The target is a single-strand binding protein family protein from Sharpea.

Target sequence: MSSFVFIEGEVATMPDFEVLHSIHDDALMHIRVRRPFDDVPGRREYDLIPVTMWNGIGCEIRDRFEIGDRIKITGRLLNIEKQPLYEHYHVMIVRAHEYEKLE

Starting binder: MSAELRRRLERPSGRVRFRLIGNKDGSSLIIVFTVDDDDVSDEAIELIRQAYRELARWFREQARRQ

The predicted pose of the binder on its target:
């Protein structure tokens, strides 16, 4: 079974090449996505979606986008394995294959 | 989404399902497609991209009415 994800939102953080502390060639960024309903007054109405990508794609995004720009991400949902300290903790993250600047 | 496209998503080898999450003003959208197949062909991927475009268009039209 496979999943495909399309996200349209705003760049919330620029690609960070050091957060994963890895021999992997990955970058990490976040996309701001507003929630579907404004049902709680005074509460933050958005989520930050973690997106990883090959550092080559990360460099392209770093060079072509600024925080607040609208972006479309095409990718897949992945489960990130944590160190044994977090063995009962699973995190879903988006692995980006493609991006597009909107507007 | 057109009935033609919905019919094509009901493939014999595996169903393509989706969930759409978006906000009222249409500025944010997440669409997740799930495919039952272990081996997803290029044709299925293109069908999913077409479905995304139709769903996104529908979603923006709904948001405009609000």
């Amino acid at each position: 079974m496979s999943s495909f994800v399309f996200i349209e939102g705003e760049v919330a953080t620029m690609p960070d090449f050091e957060v994963l502390h890895s021999i992997h060639d990955d970058a990490l960024m976040h996309i701001r996505v507003r929630r579907p309903f404004d049902d709680v007054p005074g509460r933050r109405e958005y989520d930050l979606i973690p997106v990883t990508m090959w550092n080559g794609i990360g460099c392209e995004i770093r060079d072509r986008f600024e925080i607040g720009d609208r972006i479309k991400i095409t990718g897949r949902l992945l489960n990130i394995e944590k160190q044994p300290l977090y063995e009962h903790y699973h995190v879903m993250i988006v692995r980006a294959h493609e991006y597009e600047k909107l507007e | 989404m057109s009935a033609e496209l919905r019919r094509r998503l009901e493939r014999p080898s595996g169903r393509v399902r989706f969930r759409l999450i978006g906000n009222k003003d249409g500025s944010s959208l997440i669409i997740v497609f799930t495919v039952d197949d272990d081996d997803v062909s290029d044709e299925a991927i293109e069908l999913i991209r077409q479905a995304y475009r139709e769903l996104a268009r529908w979603f923006r039209e709904q948001a405009r009415r609000q």

All structures and binding outcomes here are computed predictions, and none has been checked by experiment.

## Step 1: Ile21→Gln

Ile21, in the binder's first strand, rests against target Pro36. With glutamine in its place, predicted affinity rises. Gln21 keeps the proline contact and adds no other, so the contacts do not explain the gain, though a polar side chain may suit this loop-facing position. The mutation enters the parent sequence, the best design so far, on which each step builds.

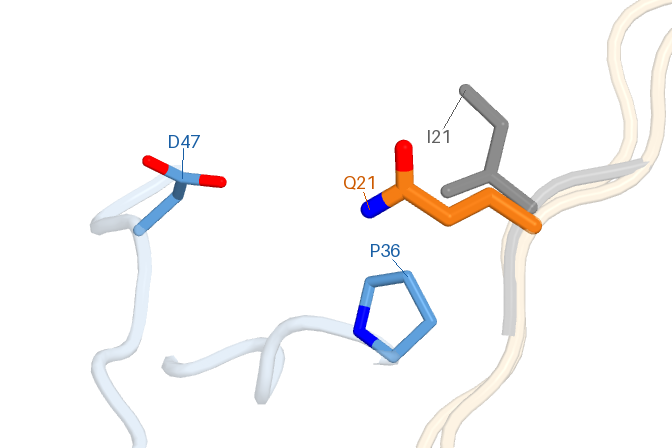
Ile21→Gln near target Pro36 and Asp47, with the old side chain gray, the new one orange and target residues blue. In every panel, a dashed line is a polar contact in that particular model; the description keeps to bonds found in a majority of the models.

## Step 2: Ser27→Thr

The backbone of binder loop residue Ser27 hydrogen-bonds to target Arg70. The threonine variant scores about level with the parent sequence. The bond survives, as is reasonable for a main-chain interaction, and Ser27 stays.

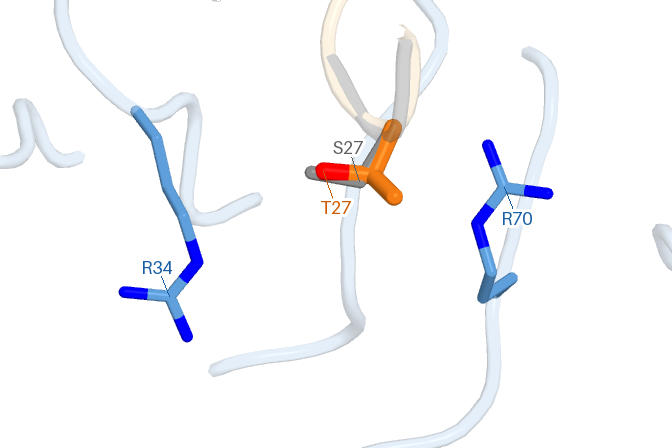
Ser27→Thr beside target Arg34 and Arg70.

## Step 3: Arg49→Lys

From the binder's second helix, Arg49 forms a salt bridge with target Glu98. Lysine leaves predicted binding essentially unchanged. It preserves the bridge and also touches target Phe6, suggesting that either positive side chain serves. Arg49 is retained.

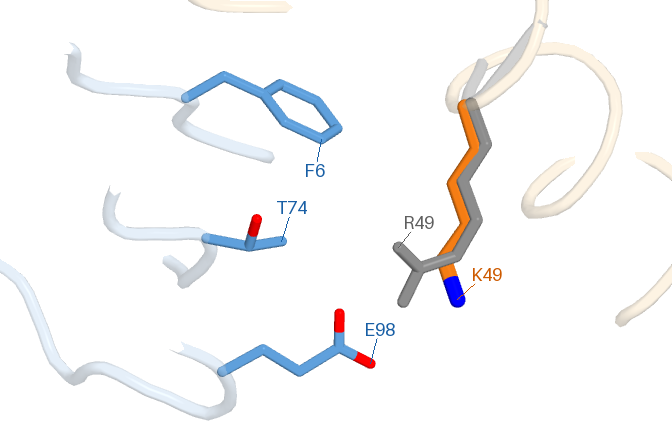
Arg49→Lys with target Phe6, Thr74 and Glu98.

## Step 4: Ile48→Lys

Neighboring Ile48 lies against the rings of target Phe4 and Phe6. On mutation to lysine, predicted affinity falls sharply, and the binder can no longer be placed reliably. Burying a charge against this hydrophobic patch is probably too costly. The mutation is discarded.

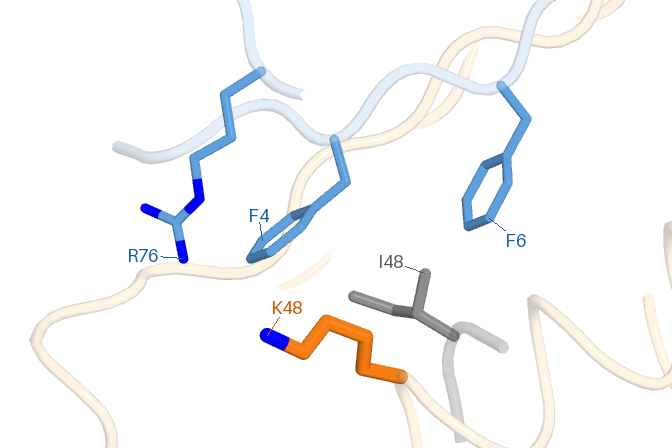
Ile48→Lys laid onto the earlier pose, with target Phe4, Phe6 and Arg76.

## Step 5: Asn23→Gln

Asn23, in the loop between the binder's strands, contacts target Arg34. The glutamine variant scores far below the parent sequence and is dropped. No dependable binding arrangement emerges. Since the amide chemistry is unchanged, the extra length may be more than this loop can accommodate.

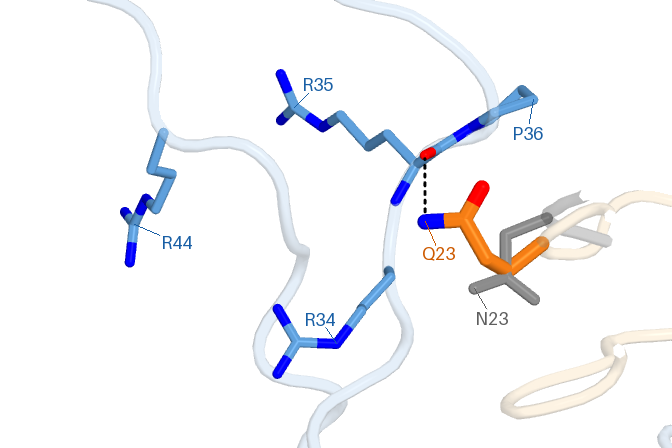
Asn23→Gln near target Arg34, Arg35, Pro36 and Arg44.

## Step 6: Val40→Leu

Val40 sits in the loop after the binder's second strand and touches target Phe4. With leucine, the design is expected to be a weaker binder. Leu40 still meets Phe4, and binder Lys24 gains contact with target Phe37, so no lost interaction accounts for the decline. The larger side chain may simply fit less well, and Val40 stays.

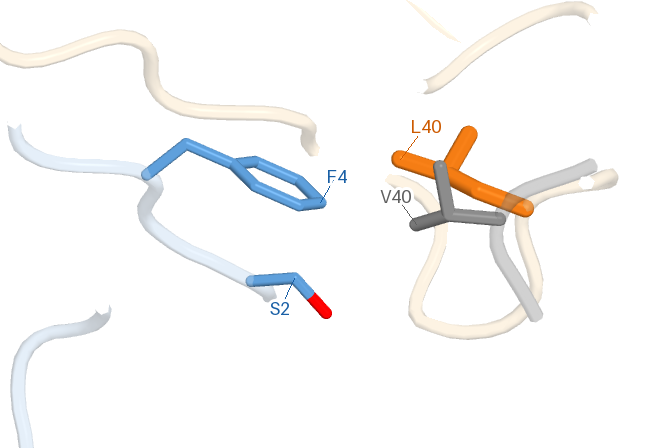
Val40→Leu beside target Ser2 and Phe4.

## Step 7: Asn23→Ser

The binder's Asn23, lying against target Arg34, now becomes serine. Predicted binding is stronger. Ser23 keeps that contact, while binder Lys24 reaches target Phe37 and binder Asp25 forms a salt bridge with Arg34. Taken with step 5, this suggests that a smaller residue lets the loop settle against the target. Ser23 joins Gln21 in the parent sequence.

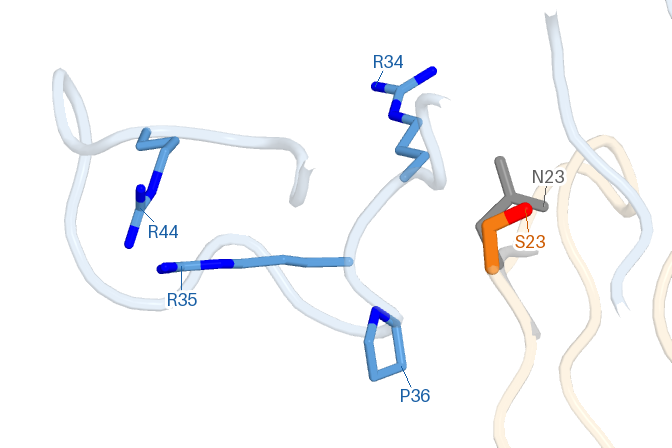
Asn23→Ser near target Arg34, Arg35, Pro36 and Arg44.

## Step 8: Ser28→Asp

In the same binder loop, Ser28 touches target Val33 and Arg34 and hydrogen-bonds to the latter's backbone. Aspartate proves superior by the score. It keeps these interactions and adds salt bridges to target Arg34 and Arg70, so charge complementarity is the likely reason.

Nearby contacts shift too. Binder Gln21 now hydrogen-bonds to target Asp47, and binder Ser27 to Arg34. Ser23 pairs its backbone with that of Arg34, while binder Ile30 loses touch with Val33. Asp28 is carried forward.

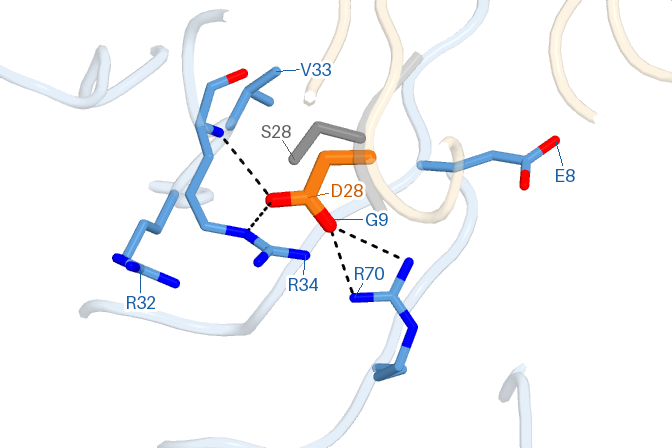
Ser28→Asp among target Glu8, Gly9, Arg32, Val33, Arg34 and Arg70.

## Step 9: Tyr52→Phe

Tyr52, on the binder's second helix, leans on target Phe6 and Lys72 and hydrogen-bonds to target Glu8. Predicted affinity falls when phenylalanine replaces it. Only the Phe6 contact remains. Binder Phe33 and Ile48 also lose contact with Phe6, and Ser23 loses its backbone bond to target Arg34. The hydroxyl probably helps position the ring and the packing around it, so Tyr52 is kept.

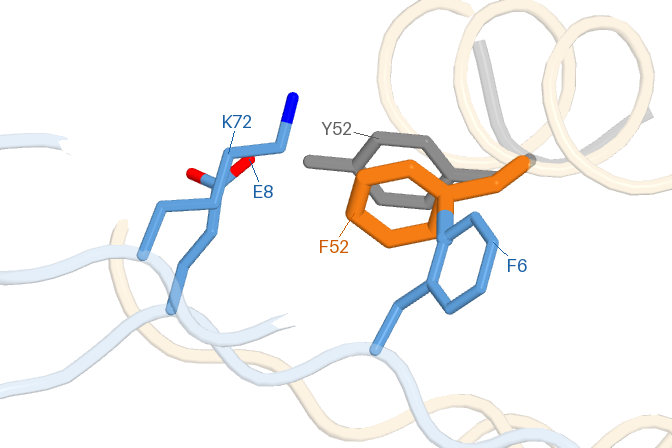
Tyr52→Phe with target Phe6, Glu8 and Lys72.

## Step 10: Ile45→Val

Earlier in that binder helix, Ile45 touches target Phe4. Shortening it to valine makes no appreciable difference to predicted binding. Val45 still reaches the ring, so the extra carbon appears dispensable. The parent sequence is unchanged.

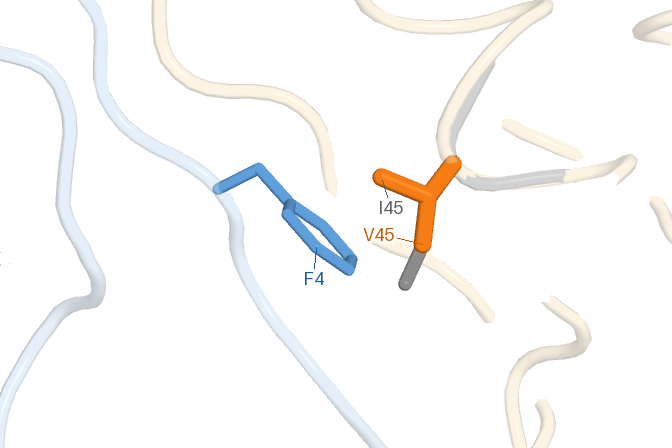
Ile45→Val beside target Phe4.

## Step 11: Ser27→Thr

This mutation returns in a changed loop, where binder Ser27 hydrogen-bonds to target Arg34 as well as, through its backbone, to Arg70. Predicted affinity again holds steady. Threonine, which also carries a hydroxyl, maintains both bonds, although binder Ser23 loses its backbone pairing with Arg34. Serine stays.

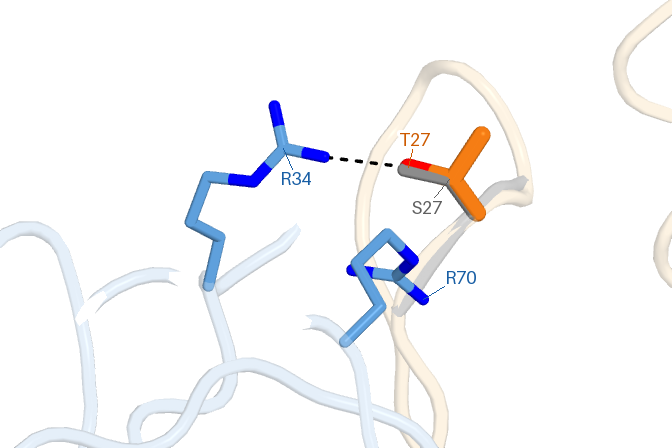
Ser27→Thr in the updated loop, with target Arg34 and Arg70.

## Step 12: Leu29→Glu

Leu29, in the binder's second strand, pairs its backbone with target Glu8 and also rests against that residue. The glutamate variant is expected to be a much weaker binder and is set aside. Its position on the target becomes uncertain. Repulsion from Glu8 is a plausible cause, as is the loss of hydrophobic packing.

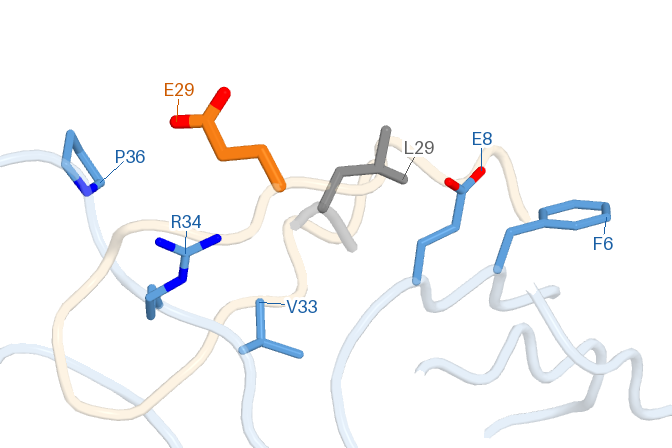
Leu29→Glu laid onto the earlier pose, with target Phe6, Glu8, Val33, Arg34 and Pro36.

## Step 13: Ile31→Asp

Further along the binder strand, Ile31 hydrogen-bonds backbone to backbone with target Phe6. Aspartate scores far below the parent sequence, and no trustworthy complex is predicted. Even a main-chain contact depends on the side chain: isoleucine favors strand geometry, whereas aspartate is a poor strand former and costly to bury. Either could upset the pairing. Ile31 stays.

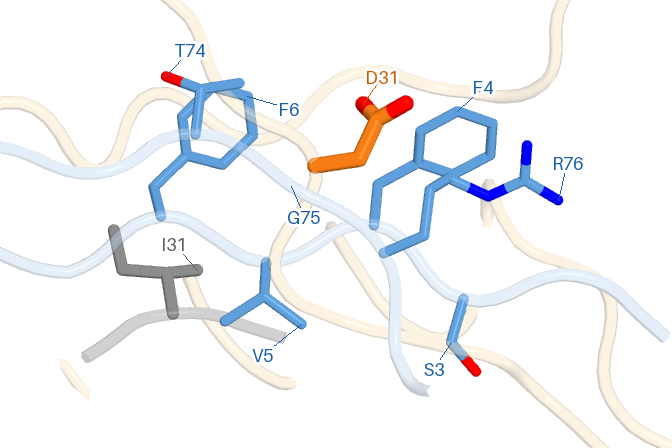
Ile31→Asp laid onto the earlier pose, with target Ser3 through Phe6 and Thr74 through Arg76.

## Step 14: Ile31→Pro

The same binder isoleucine, paired with target Phe6, is now replaced by proline. Predicted binding is far weaker. The binder adopts a different pose, with Pro31 against target Val91. Proline lacks an amide hydrogen and distorts strands, so it probably undermines the pairing, as aspartate may have done. The mutation is not kept.

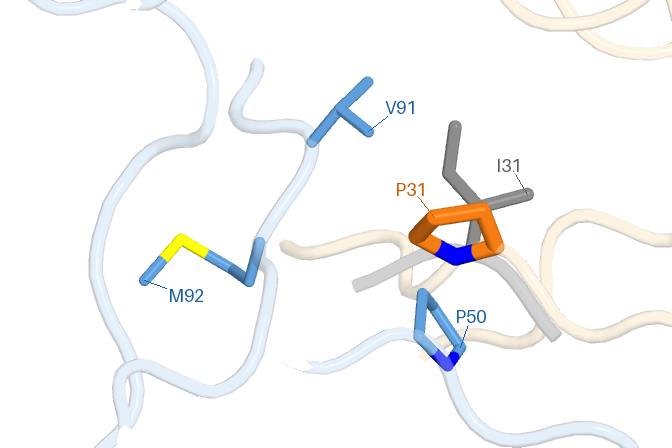
Ile31→Pro with the old binder laid onto the new pose, near target Pro50, Val91 and Met92.

## Step 15: Leu29→Met

Binder Leu29, which touches and pairs with target Glu8, is changed to methionine. The two designs score about the same. Met29 preserves both interactions, which together with step 12 suggests that this position prefers an uncharged, hydrophobic side chain but allows some variation in shape. Leu29 remains.

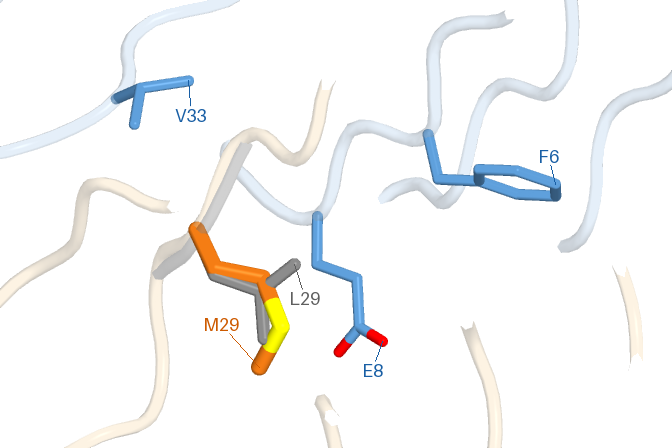
Leu29→Met with target Phe6, Glu8 and Val33.

## Step 16: Asp38→Thr

Binder loop residue Asp38 hydrogen-bonds to the backbone of target Met1 and, through its own backbone, to target Ser2. With threonine, predicted affinity is about unchanged. Thr38 only grazes those residues, and binder Ser23 loses its backbone bond to target Arg34, so these interactions seem to contribute little. Asp38 is retained.

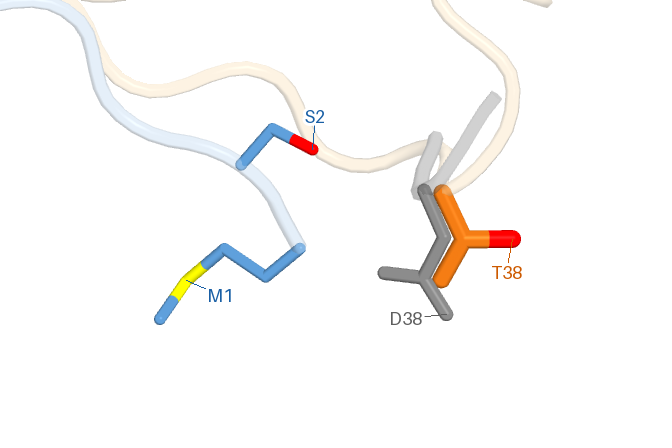
Asp38→Thr beside target Met1 and Ser2.

## The resulting design

The best design comes from step 8 and carries Ile21→Gln/Asn23→Ser/Ser28→Asp. It scores far above the starting binder, and its interface is predicted with confidence.

Final sequence: MSAELRRRLERPSGRVRFRLQGSKDGSDLIIVFTVDDDDVSDEAIELIRQAYRELARWFREQARRQ

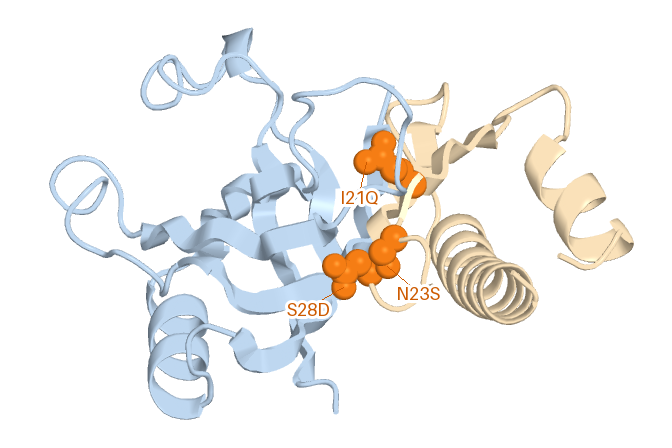
The final complex, with the target pale blue, the binder pale orange and side chains that differ from the start as orange spheres.

## What the predictions favor

The modelled interface centers on strand pairing: binder Leu29, Ile31, Phe33 and Val35 bond through their backbones to target Glu8, Phe6, Phe4 and Ser2, respectively. The predictions favor hydrophobic, strand-compatible residues here, with leucine or methionine at 29 and isoleucine at 31. Glutamate at 29 and aspartate or proline at 31 are best avoided.

Target Phe4 and Phe6 call for nonpolar cover: valine rather than leucine at binder position 40, isoleucine or valine at 45, and isoleucine rather than lysine at 48. Beside this patch, tyrosine is preferred at 52, where its hydroxyl reaches target Glu8, and arginine or lysine at 49 complements target Glu98.

Around target Arg34 and Arg70, the predictions favor a compact, polar and acidic binder loop, with serine at 23, serine or threonine at 27 and aspartate at 28. Glutamine is strongly disfavored at 23 but preferred over isoleucine at 21, near target Pro36 and Asp47.